# Fitting a helical minibinder to a nucleotidyltransferase surface

Arginines call for charged or polar partners, while exposed prolines, leucines and phenylalanines call for nonpolar cover. This site, on a nucleotidyltransferase family protein from Rhodobacterales, posed both demands to a 68-residue minibinder. All structures and binding changes described here were computed rather than measured.

Target sequence: MGPLLNRRRKQALRLVLEPVLPLLGPSGRRRAEAQVNPRGNRYIPPALGVRGFFEALKDAGTPHVVLRWFEDLPRVGRGHDVDILVSDEGMATIEALLSTWPRGQKIDVFSVTGANGGGFRPDLLSGGVPGFPPSRAAEILATRIRDPGPWSVPAPRQHLLGLAYHAVYLKGYQSGLAPDGGTPPRQEGSRDYAAVLRGLAPGAGVALPGEISLDSLDRWLGDHGWRPDPAHLEALKPFNRWLAEHR

Starting binder: MSNMRELQWYFRKKYPEDWKEFHKKVKKENGEEPDDDDIDKDLDLDEDEEYDLVVAFYKAKKKKEAEQ

Computed backbone of the complex, before any changes:
Amino acid sequence: MGPLLNRRRKQALRLVLEPVLPLLGPSGRRRAEAQVNPRGNRYIPPALGVRGFFEALKDAGTPHVVLRWFEDLPRVGRGHDVDILVSDEGMATIEALLSTWPRGQKIDVFSVTGANGGGFRPDLLSGGVPGFPPSRAAEILATRIRDPGPWSVPAPRQHLLGLAYHAVYLKGYQSGLAPDGGTPPRQEGSRDYAAVLRGLAPGAGVALPGEISLDSLDRWLGDHGWRPDPAHLEALKPFNRWLAEHR
Amino acid sequence: MSNMRELQWYFRKKYPEDWKEFHKKVKKENGEEPDDDDIDKDLDLDEDEEYDLVVAFYKAKKKKEAEQ
């Protein structure tokens, strides 16, 4: 069976299984979820909603941070994710609130160390590759600012550094940023990371490089102690061509 | 997932012969004529197809490595 036909068969099976998930016992549901959600996507259930989800976290006392793009919460732009960081221990509370079906607001969840399903690409990297260097993730949580809503956001310094980290190490060329002296890749719908970083820098009290490029941000992140260690970088290279080519 | 183009590039570098064979099979099933110049390009699939097929290739390679 060729790859496209095999994929189409599996897709058809997913469509049949999704509506019956609520009727299965725990072990049958886990097996069915591997079929219906091979990507490991997480959703805030529609009945709970974005505000309700964060109210539940607040009521449980679960420390968390909405990492970026939080300015219009509880409203989330069409096609965008909510991106949160939680403690390794907080993952259990998070998982209890999220669903594979029915699908509401898509949410990406990172734990401090990448443990308990909170890693980068947990569908592919079963050992749990963290979303940030763990000491930096712990620092984001520790310095979090309580927002008037039920969610917490990063302190300005961590917001700036974390966004730069994401652009360089998790996105690479997908960020739309150029390497030193190069031309930015053409990308439809990409955020303007350079403009956003420049806008954040005054409030963060940290000077950015004069020219904002993948290479200059990598050096800058390294100078601030935000570059991952070599083993962590190696794990990211399959997902980041710029990184693979330049480190 | 925005990482799938990166992952296809990575597989071209790390598993060139296995990726070439996979790439040709997908092209052929899609009614396209594969050639050697096309192997340096990403597979032209919709976002869901790209994810499912690239991940299937990755998981097959990991399973084979674990059996050795």
């Amino acid at each position: 069976m060729g790859p496209l036909l095999n994929r189409r068969r599996k897709q058809a099976l997913r469509l049949v299984l999704e509506p019956v998930l609520p009727l299965l016992g725990p072990s049958g549901r886990r097996r069915a979820e591997a079929q219906v959600n091979p990507r490991g996507n997480r959703y805030i259930p529609p009945a709970l909603g974005v505000r309700g989800f964060f109210e539940a976290l607040k009521d449980a006392g679960t420390p968390h941070v909405v990492l970026r793009w939080f300015e219009d919460l509880p409203r989330v732009g069409r096609g965008h994710d909510v991106d949160i960081l939680v403690s390794d221990e907080g993952m259990a509370t998070i998982e209890a609130l999220l669903s594979t079906w029915p699908r509401g607001q898509k949410i990406d969840v990172f734990s401090v160390t990448g443990a308990n399903g909170g890693g980068f690409r947990p569908d592919l990297l079963s050992g749990g590759v963290p979303g940030f260097p763990p000491s930096r993730a712990a620092e984001i949580l520790a310095t979090r600012i309580r927002d008037p809503g039920p969610w917490s956001v990063p302190a300005p310094r961590q917001h700036l550094l974390g966004l730069a980290y994401h652009a360089v190490y998790l996105k690479g060329y997908q960020s739309g940023l150029a390497p030193d002296g190069g031309t930015p890749p053409r990308q439809e719908g990409s955020r303007d990371y350079a403009a956003v970083l420049r806008g954040l820098a005054p409030g963060a009290g940290v000077a950015l490089p004069g020219e904002i490029s993948l290479d200059s941000l990598d050096r800058w992140l390294g100078d601030h102690g935000w570059r991952p260690d070599p083993a962590h970088l190696e794990a990211l290279k399959p997902f980041n061509r710029w990184l693979a080519e330049h480190r | 997932m925005s990482n799938m183009r990166e992952l296809q590039w990575y597989f071209r570098k790390k598993y060139p012969e296995d990726w070439k064979e996979f790439h040709k099979k997908v092209k052929k099933e899609n009614g396209e004529e594969p050639d050697d110049d096309d192997i340096d390009k990403d597979l032209d699939l919709d976002e869901d197809e790209e994810y499912d097929l690239v991940v299937a290739f990755y998981k097959a390679k990991k399973k084979k490595e674990a059996e050795q």

Each trial mutated the template, meaning the best binder so far.

## Trial 1: Val26Tyr, Asp48Phe, Lys62His

In the starting binder, Val26 rested against target Pro3 and Leu4, Asp48 paired with target Arg39, and Lys62 had no steady partner. The model suggested that the three mutations left affinity far lower. No reliable pose emerged, so crowding by the tyrosine and loss of the salt bridge were only possible explanations.

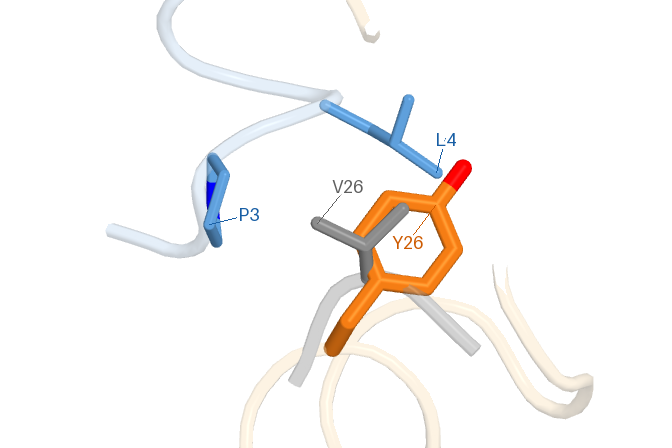
Val26Tyr overlaid on the template's pose, with the old side chain gray, the new one orange, and target Pro3 and Leu4 blue. These views use one predicted model apiece and draw its polar contacts as dashes; the description keeps to bonds found in a majority of the models.

## Trial 2: Trp9Tyr, Tyr51Asp, Asp52Glu

Trp9 lay against target Arg241, Ala244 and Glu245, Tyr51 met target Arg39 and Asp123, and Asp52 paired with target Arg7 and Arg14. This variant was predicted to bind much more weakly than the template. It could not be placed with confidence; the reduced aromatic surface may have contributed.

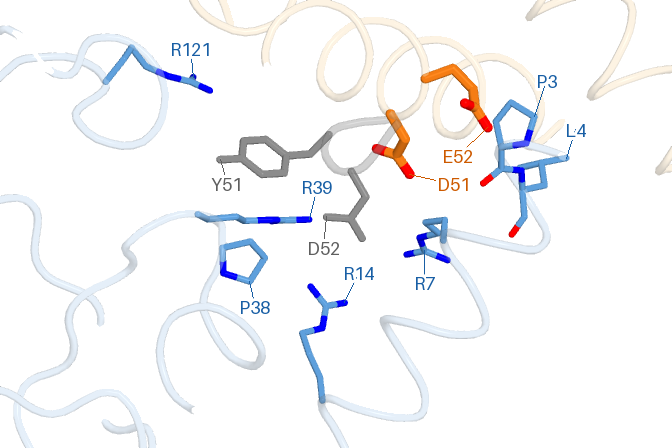
Asp52Glu and Tyr51Asp on the template's pose, with target Arg7, Arg14 and Arg39.

## Trial 3: Glu6Pro, Val55Asp, Lys59Glu

Glu6 ran along target Phe239 to Arg241, hydrogen-bonding to the latter's backbone. Val55 touched target Leu124, and Lys59 grazed target Asp123. With these mutations, modelled binding got far worse. The pose was uncertain, but proline in a helix and a carboxylate beside leucine were both plausible liabilities.

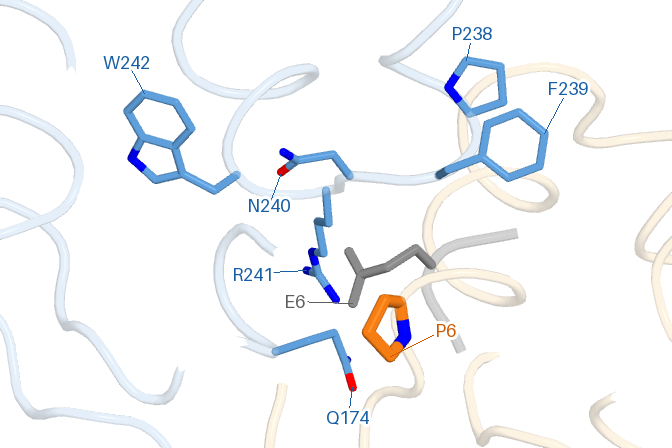
Glu6Pro on the template's pose, with target Phe239, Asn240 and Arg241.

## Trial 4: Leu53Glu

Leu53, in the third helix, nestled against target Pro3, Leu4 and Arg7. Introducing glutamate decreased predicted affinity and left no dependable pose. Despite the nearby arginine, this largely nonpolar patch probably accommodated charge poorly.

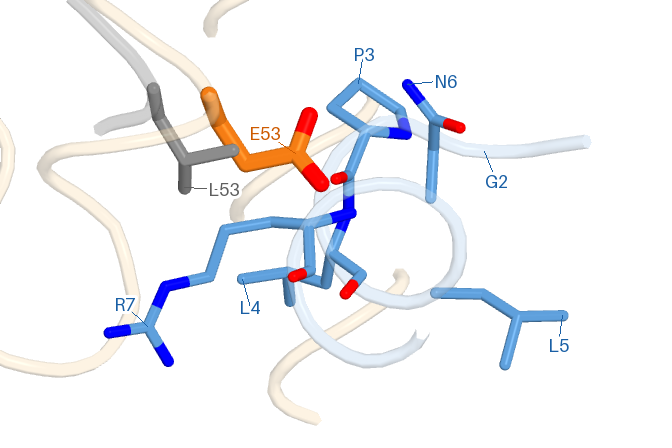
Leu53Glu on the template's pose, with target Pro3, Leu4 and Arg7.

## Trial 5: Met4Phe, Leu45Ser, Asp52Asn

Met4 brushed target Arg121, loop residue Leu45 had no steady partner, and Asp52 bridged target Arg7 and Arg14. The variant's computed affinity fell sharply. Neutralizing Asp52 was a reasonable suspect, though three changes and an unresolved pose prevented assigning blame.

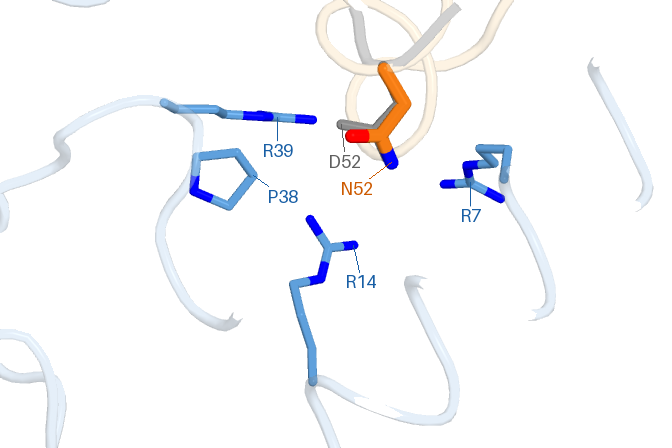
Asp52Asn on the template's pose, with target Arg7 and Arg14.

## Trial 6: Leu53Met

Leu53 still lay against target Pro3, Leu4 and Arg7. The model suggested that methionine raised affinity, and this variant became the template. Met53 kept Pro3 and Leu4 but released Arg7, while binder Val26 lost target Pro3. Given the glutamate result, a flexible nonpolar chain seemed to suit this patch.

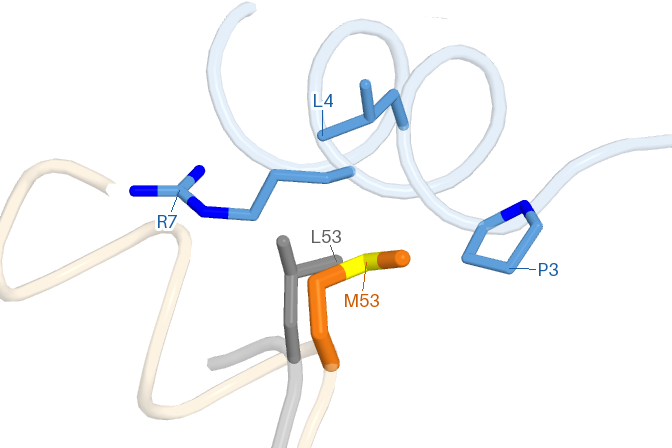
Leu53Met with target Pro3, Leu4 and Arg7.

## Trial 7: Glu29Val

Glu29, in the second helix, touched target Gly2 and Leu4 and hydrogen-bonded to the Leu4 backbone. The valine variant was predicted to bind more weakly. Val29 found no lasting contact, the pose shifted, and binder Lys25, Asn30 and Asp52 lost packing. Valine presumably lacked both the reach and the hydrogen-bond acceptor.

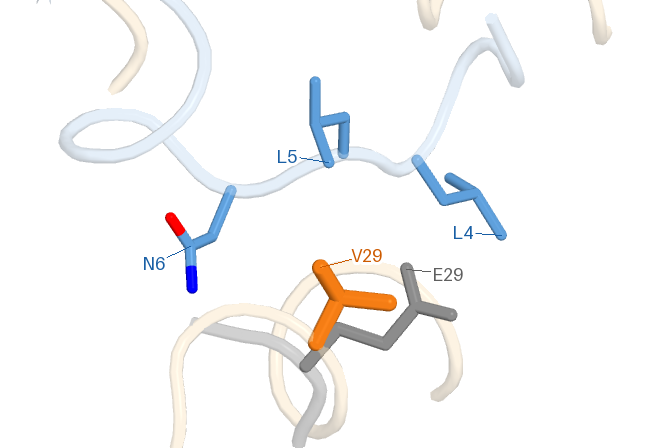
Glu29Val with target Leu4, Leu5 and Asn6, the old binder overlaid on the new pose.

## Trial 8: Ser2Gly

Ser2, in the N-terminal loop, only skimmed target Gln174. With glycine there, modelled binding stayed about where it was, and the template was kept. Gly2 made the same glancing contact, suggesting that the hydroxyl contributed little in this pose.

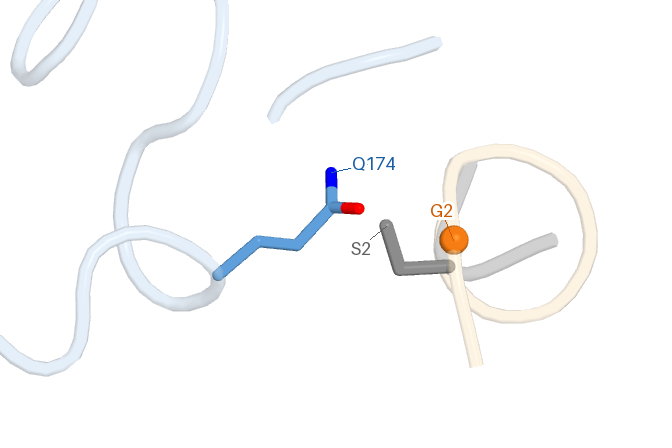
Ser2Gly with target Gln174.

## Trial 9: Tyr51Glu

Tyr51 leaned on target Arg39 and hydrogen-bonded to target Asp123. Introducing glutamate decreased predicted affinity. Glu51 gained a salt bridge to Arg39 but lost the Asp123 bond, and the binder's second helix moved toward target Leu5, giving up its hydrogen bond to target Leu4. The new ion pair apparently could not replace the tyrosine.

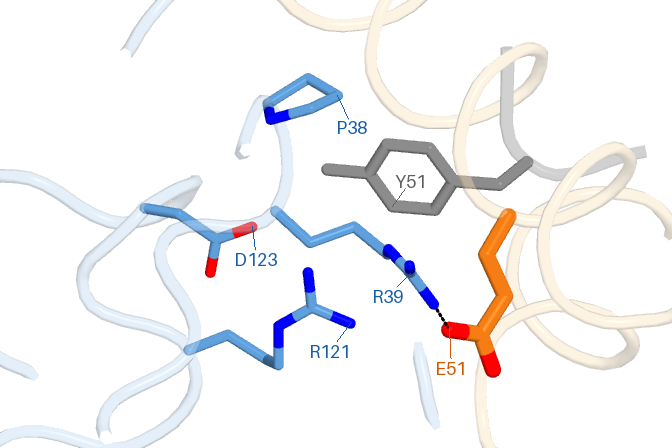
Tyr51Glu with target Arg39 and Asp123.

## Trial 10: Asp18Thr

Asp18, in the second helix, had no steady contact with the target. The threonine variant's computed affinity increased greatly, and it became the template.

Thr18 made no steady contact either, but the pose shifted. Binder Met4 gained target Pro122 and Phe239, and binder Tyr10 gained target Ala244, while binder Lys25 and Glu29 lost contacts at the target's N-terminus. The benefit was probably indirect; the contacts did not explain why threonine moved the binder.

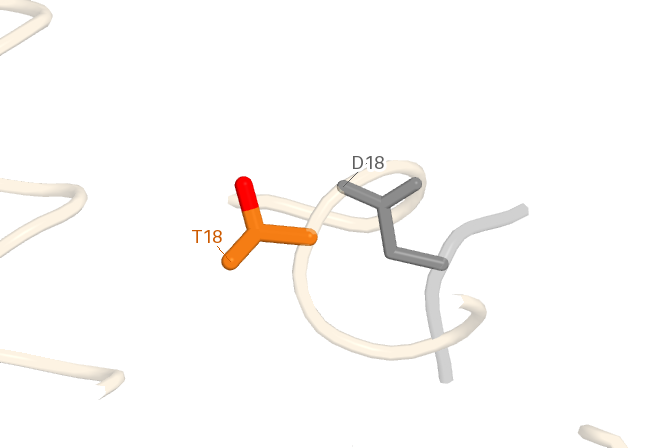
Asp18Thr, with no target residue close enough to draw.

## Trial 11: Ser2Gly, Glu49Val, Val55Ala

Ser2 now hydrogen-bonded to target Gln174, Glu49 paired with target Arg7, and Val55 touched target Leu125. The model suggested that the mutations together left affinity higher, and all three were carried forward. Each position loosened or lost its own contacts, while binder Glu47 gained a salt bridge to target Arg14. The third helix may have settled more favorably, but no single mutation could be credited.

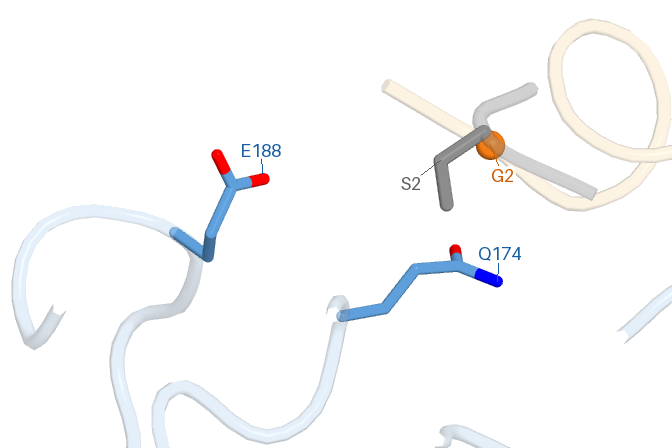
Ser2Gly with target Gln174 and Glu188.

## Trial 12: Asn3Trp, Asn30Trp, Glu50Gln

Asn3 hydrogen-bonded to target Gln174, Asn30 grazed target Pro3 and Arg7, and Glu50 paired with target Arg39. This variant was predicted to bind far more weakly. Trp3 reached target Arg121 and Phe239, Trp30 met Arg7, and Gln50 held Arg39 by only a hydrogen bond. The pose shifted and binder Met4, Glu47 and Tyr51 lost packing, so the added bulk may have displaced better contacts.

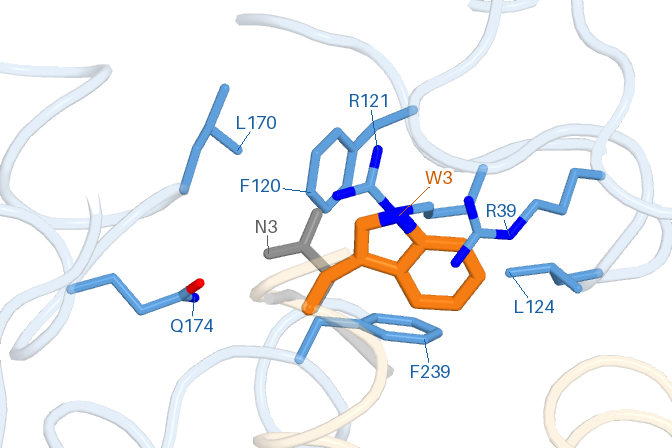
Asn3Trp with target Arg121, Gln174 and Phe239.

## Trial 13: Ala55Tyr

Ala55 lay just within reach of target Leu125. With tyrosine there, modelled binding got much worse. The ring merely brushed target Leu124. Binder Asp52 gained a salt bridge to target Lys10, but binder Asn3, Glu47 and Tyr51 lost target Gln174, Arg14 and Leu125, respectively. A large side chain here probably prevented close seating.

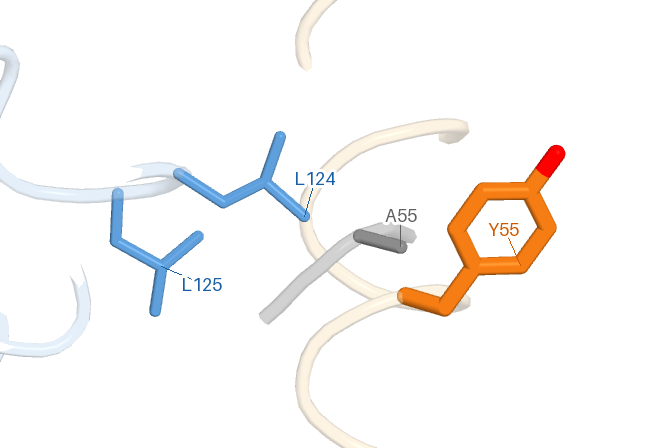
Ala55Tyr with target Leu124 and Leu125.

## Trial 14: Leu7Tyr, Tyr10His, Tyr51Met

Leu7 touched target Phe239 and shared a backbone hydrogen bond with target Pro238. Tyr10 covered target Lys237, Pro238 and Ala244, while Tyr51 covered target Ala34, Pro38 and Leu125. Introducing the three mutations greatly decreased predicted affinity. No convincing pose remained, perhaps because two packing patches were disturbed at once.

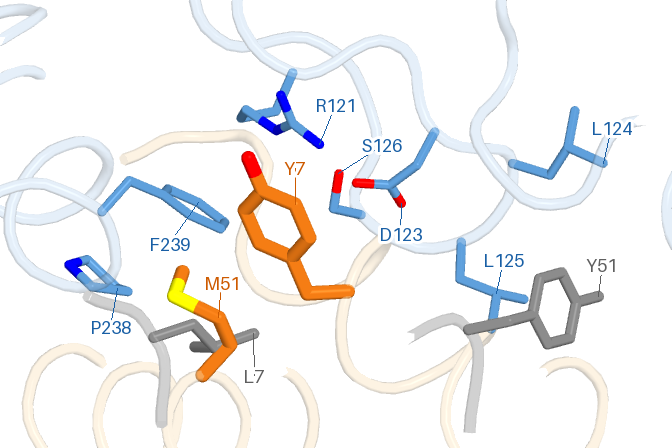
Leu7Tyr and Tyr51Met on the template's pose, with target Leu125, Pro238 and Phe239.

## Trial 15: Met1Tyr, Glu6Val, Glu50Trp

Met1 had no steady partner, Glu6 engaged target Phe239 and the Arg241 backbone, and Glu50 paired with target Arg39. The variant's computed affinity dropped steeply. Its placement was uncertain, though removing two interacting carboxylates near arginines was a plausible cause.

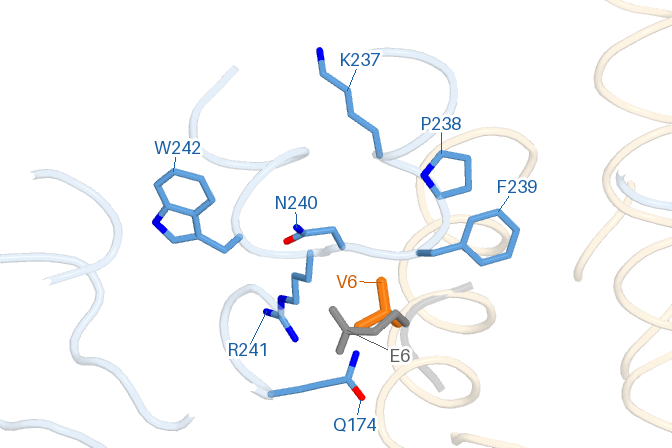
Glu6Val on the template's pose, with target Phe239 and Arg241.

## Trial 16: Gly2Ser, Glu6Ala, Ala55Asp

Gly2 and Ala55 lightly touched target Gln174 and Leu125, respectively, while Glu6 held target Phe239 and Arg241. The model suggested that this combination lowered affinity. Ser2 still skimmed Gln174, Ala6 kept Phe239 without the Arg241 hydrogen bond, and Asp55 found no partner. Binder Asn3 and Glu47 also lost contacts. The missing hydrogen bonds or the charge near leucine could have been responsible.

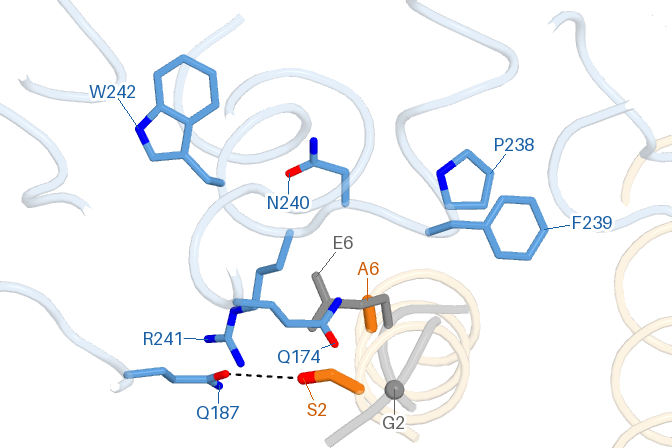
Glu6Ala and Gly2Ser with target Gln174, Phe239 and Arg241.

## Trial 17: Met1Ile

Met1, at the binder's tip, made no lasting target contact. The isoleucine variant was predicted to bind about as strongly as the template and was not adopted. Ile1 likewise stayed free, consistent with a position outside the interface.

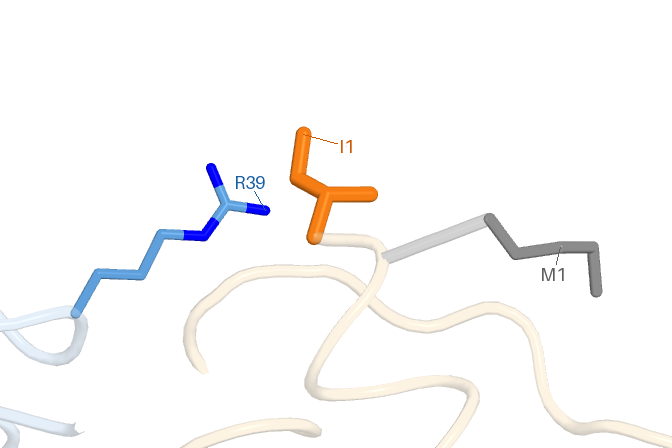
Met1Ile with target Arg39, the old binder overlaid on the new pose.

## Trial 18: Glu47Phe

Glu47 formed salt bridges with target Arg14 and Arg39 and lay against target Pro38 and Arg39. With phenylalanine there, modelled binding got worse. Phe47 preserved the packing but lost the salt bridges, suggesting that charge mattered at this position.

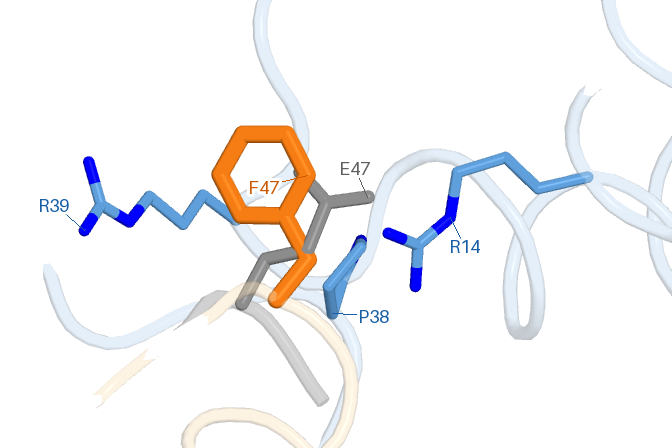
Glu47Phe with target Arg14, Pro38 and Arg39.

## What this target wants from a binder

The best design came from trial 11 and carried Ser2Gly, Asp18Thr, Glu49Val, Leu53Met and Val55Ala. It was predicted to bind far better than the starting binder, with a confidently modelled interface.

Final binder: MGNMRELQWYFRKKYPETWKEFHKKVKKENGEEPDDDDIDKDLDLDEDVEYDMVAAFYKAKKKKEAEQ

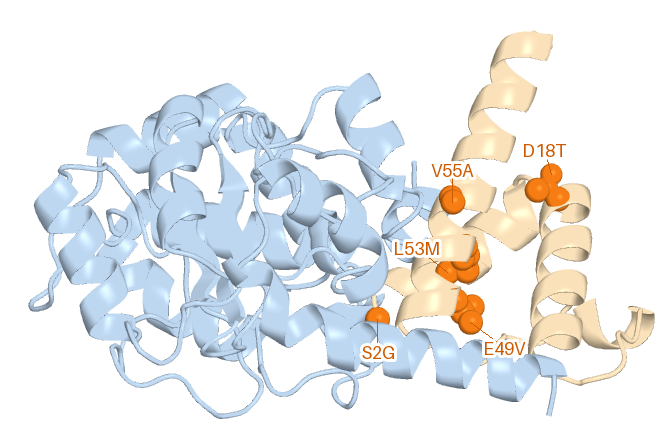
The final complex, with the target pale blue, the binder pale orange, and side chains that differ from the start as orange spheres.

The predictions favored an interface carried by the binder's first and third helices. On the first, nonpolar Met4 and Leu7 covered target Phe239, and aromatic Trp9 and Tyr10 gathered around target Ala244. Binder Asn3 and Glu6 supplied hydrogen bonds to target Gln174 and the Arg241 backbone.

Around the start of the third helix, the model favored acids: binder Asp46, Glu47, Asp48 and Glu50 faced target Arg7, Arg14 and Arg39. Farther along, it favored aromatic and nonpolar packing, with binder Tyr51 and Val54 on target Leu125, Phe57 on target Pro238, and Tyr58 on target Ser126. Most of these roles rested on modelled contacts rather than isolated mutations.

The predictions argued against bulk at binder position 55, against removing the charge at 47 and, in the earlier pose, against acids at 51 or 53 and valine at 29. Combinations that replaced Glu6 or Glu50 also fared poorly. Finally, they strongly favored threonine over aspartate at binder position 18, although neither held a steady contact with the target.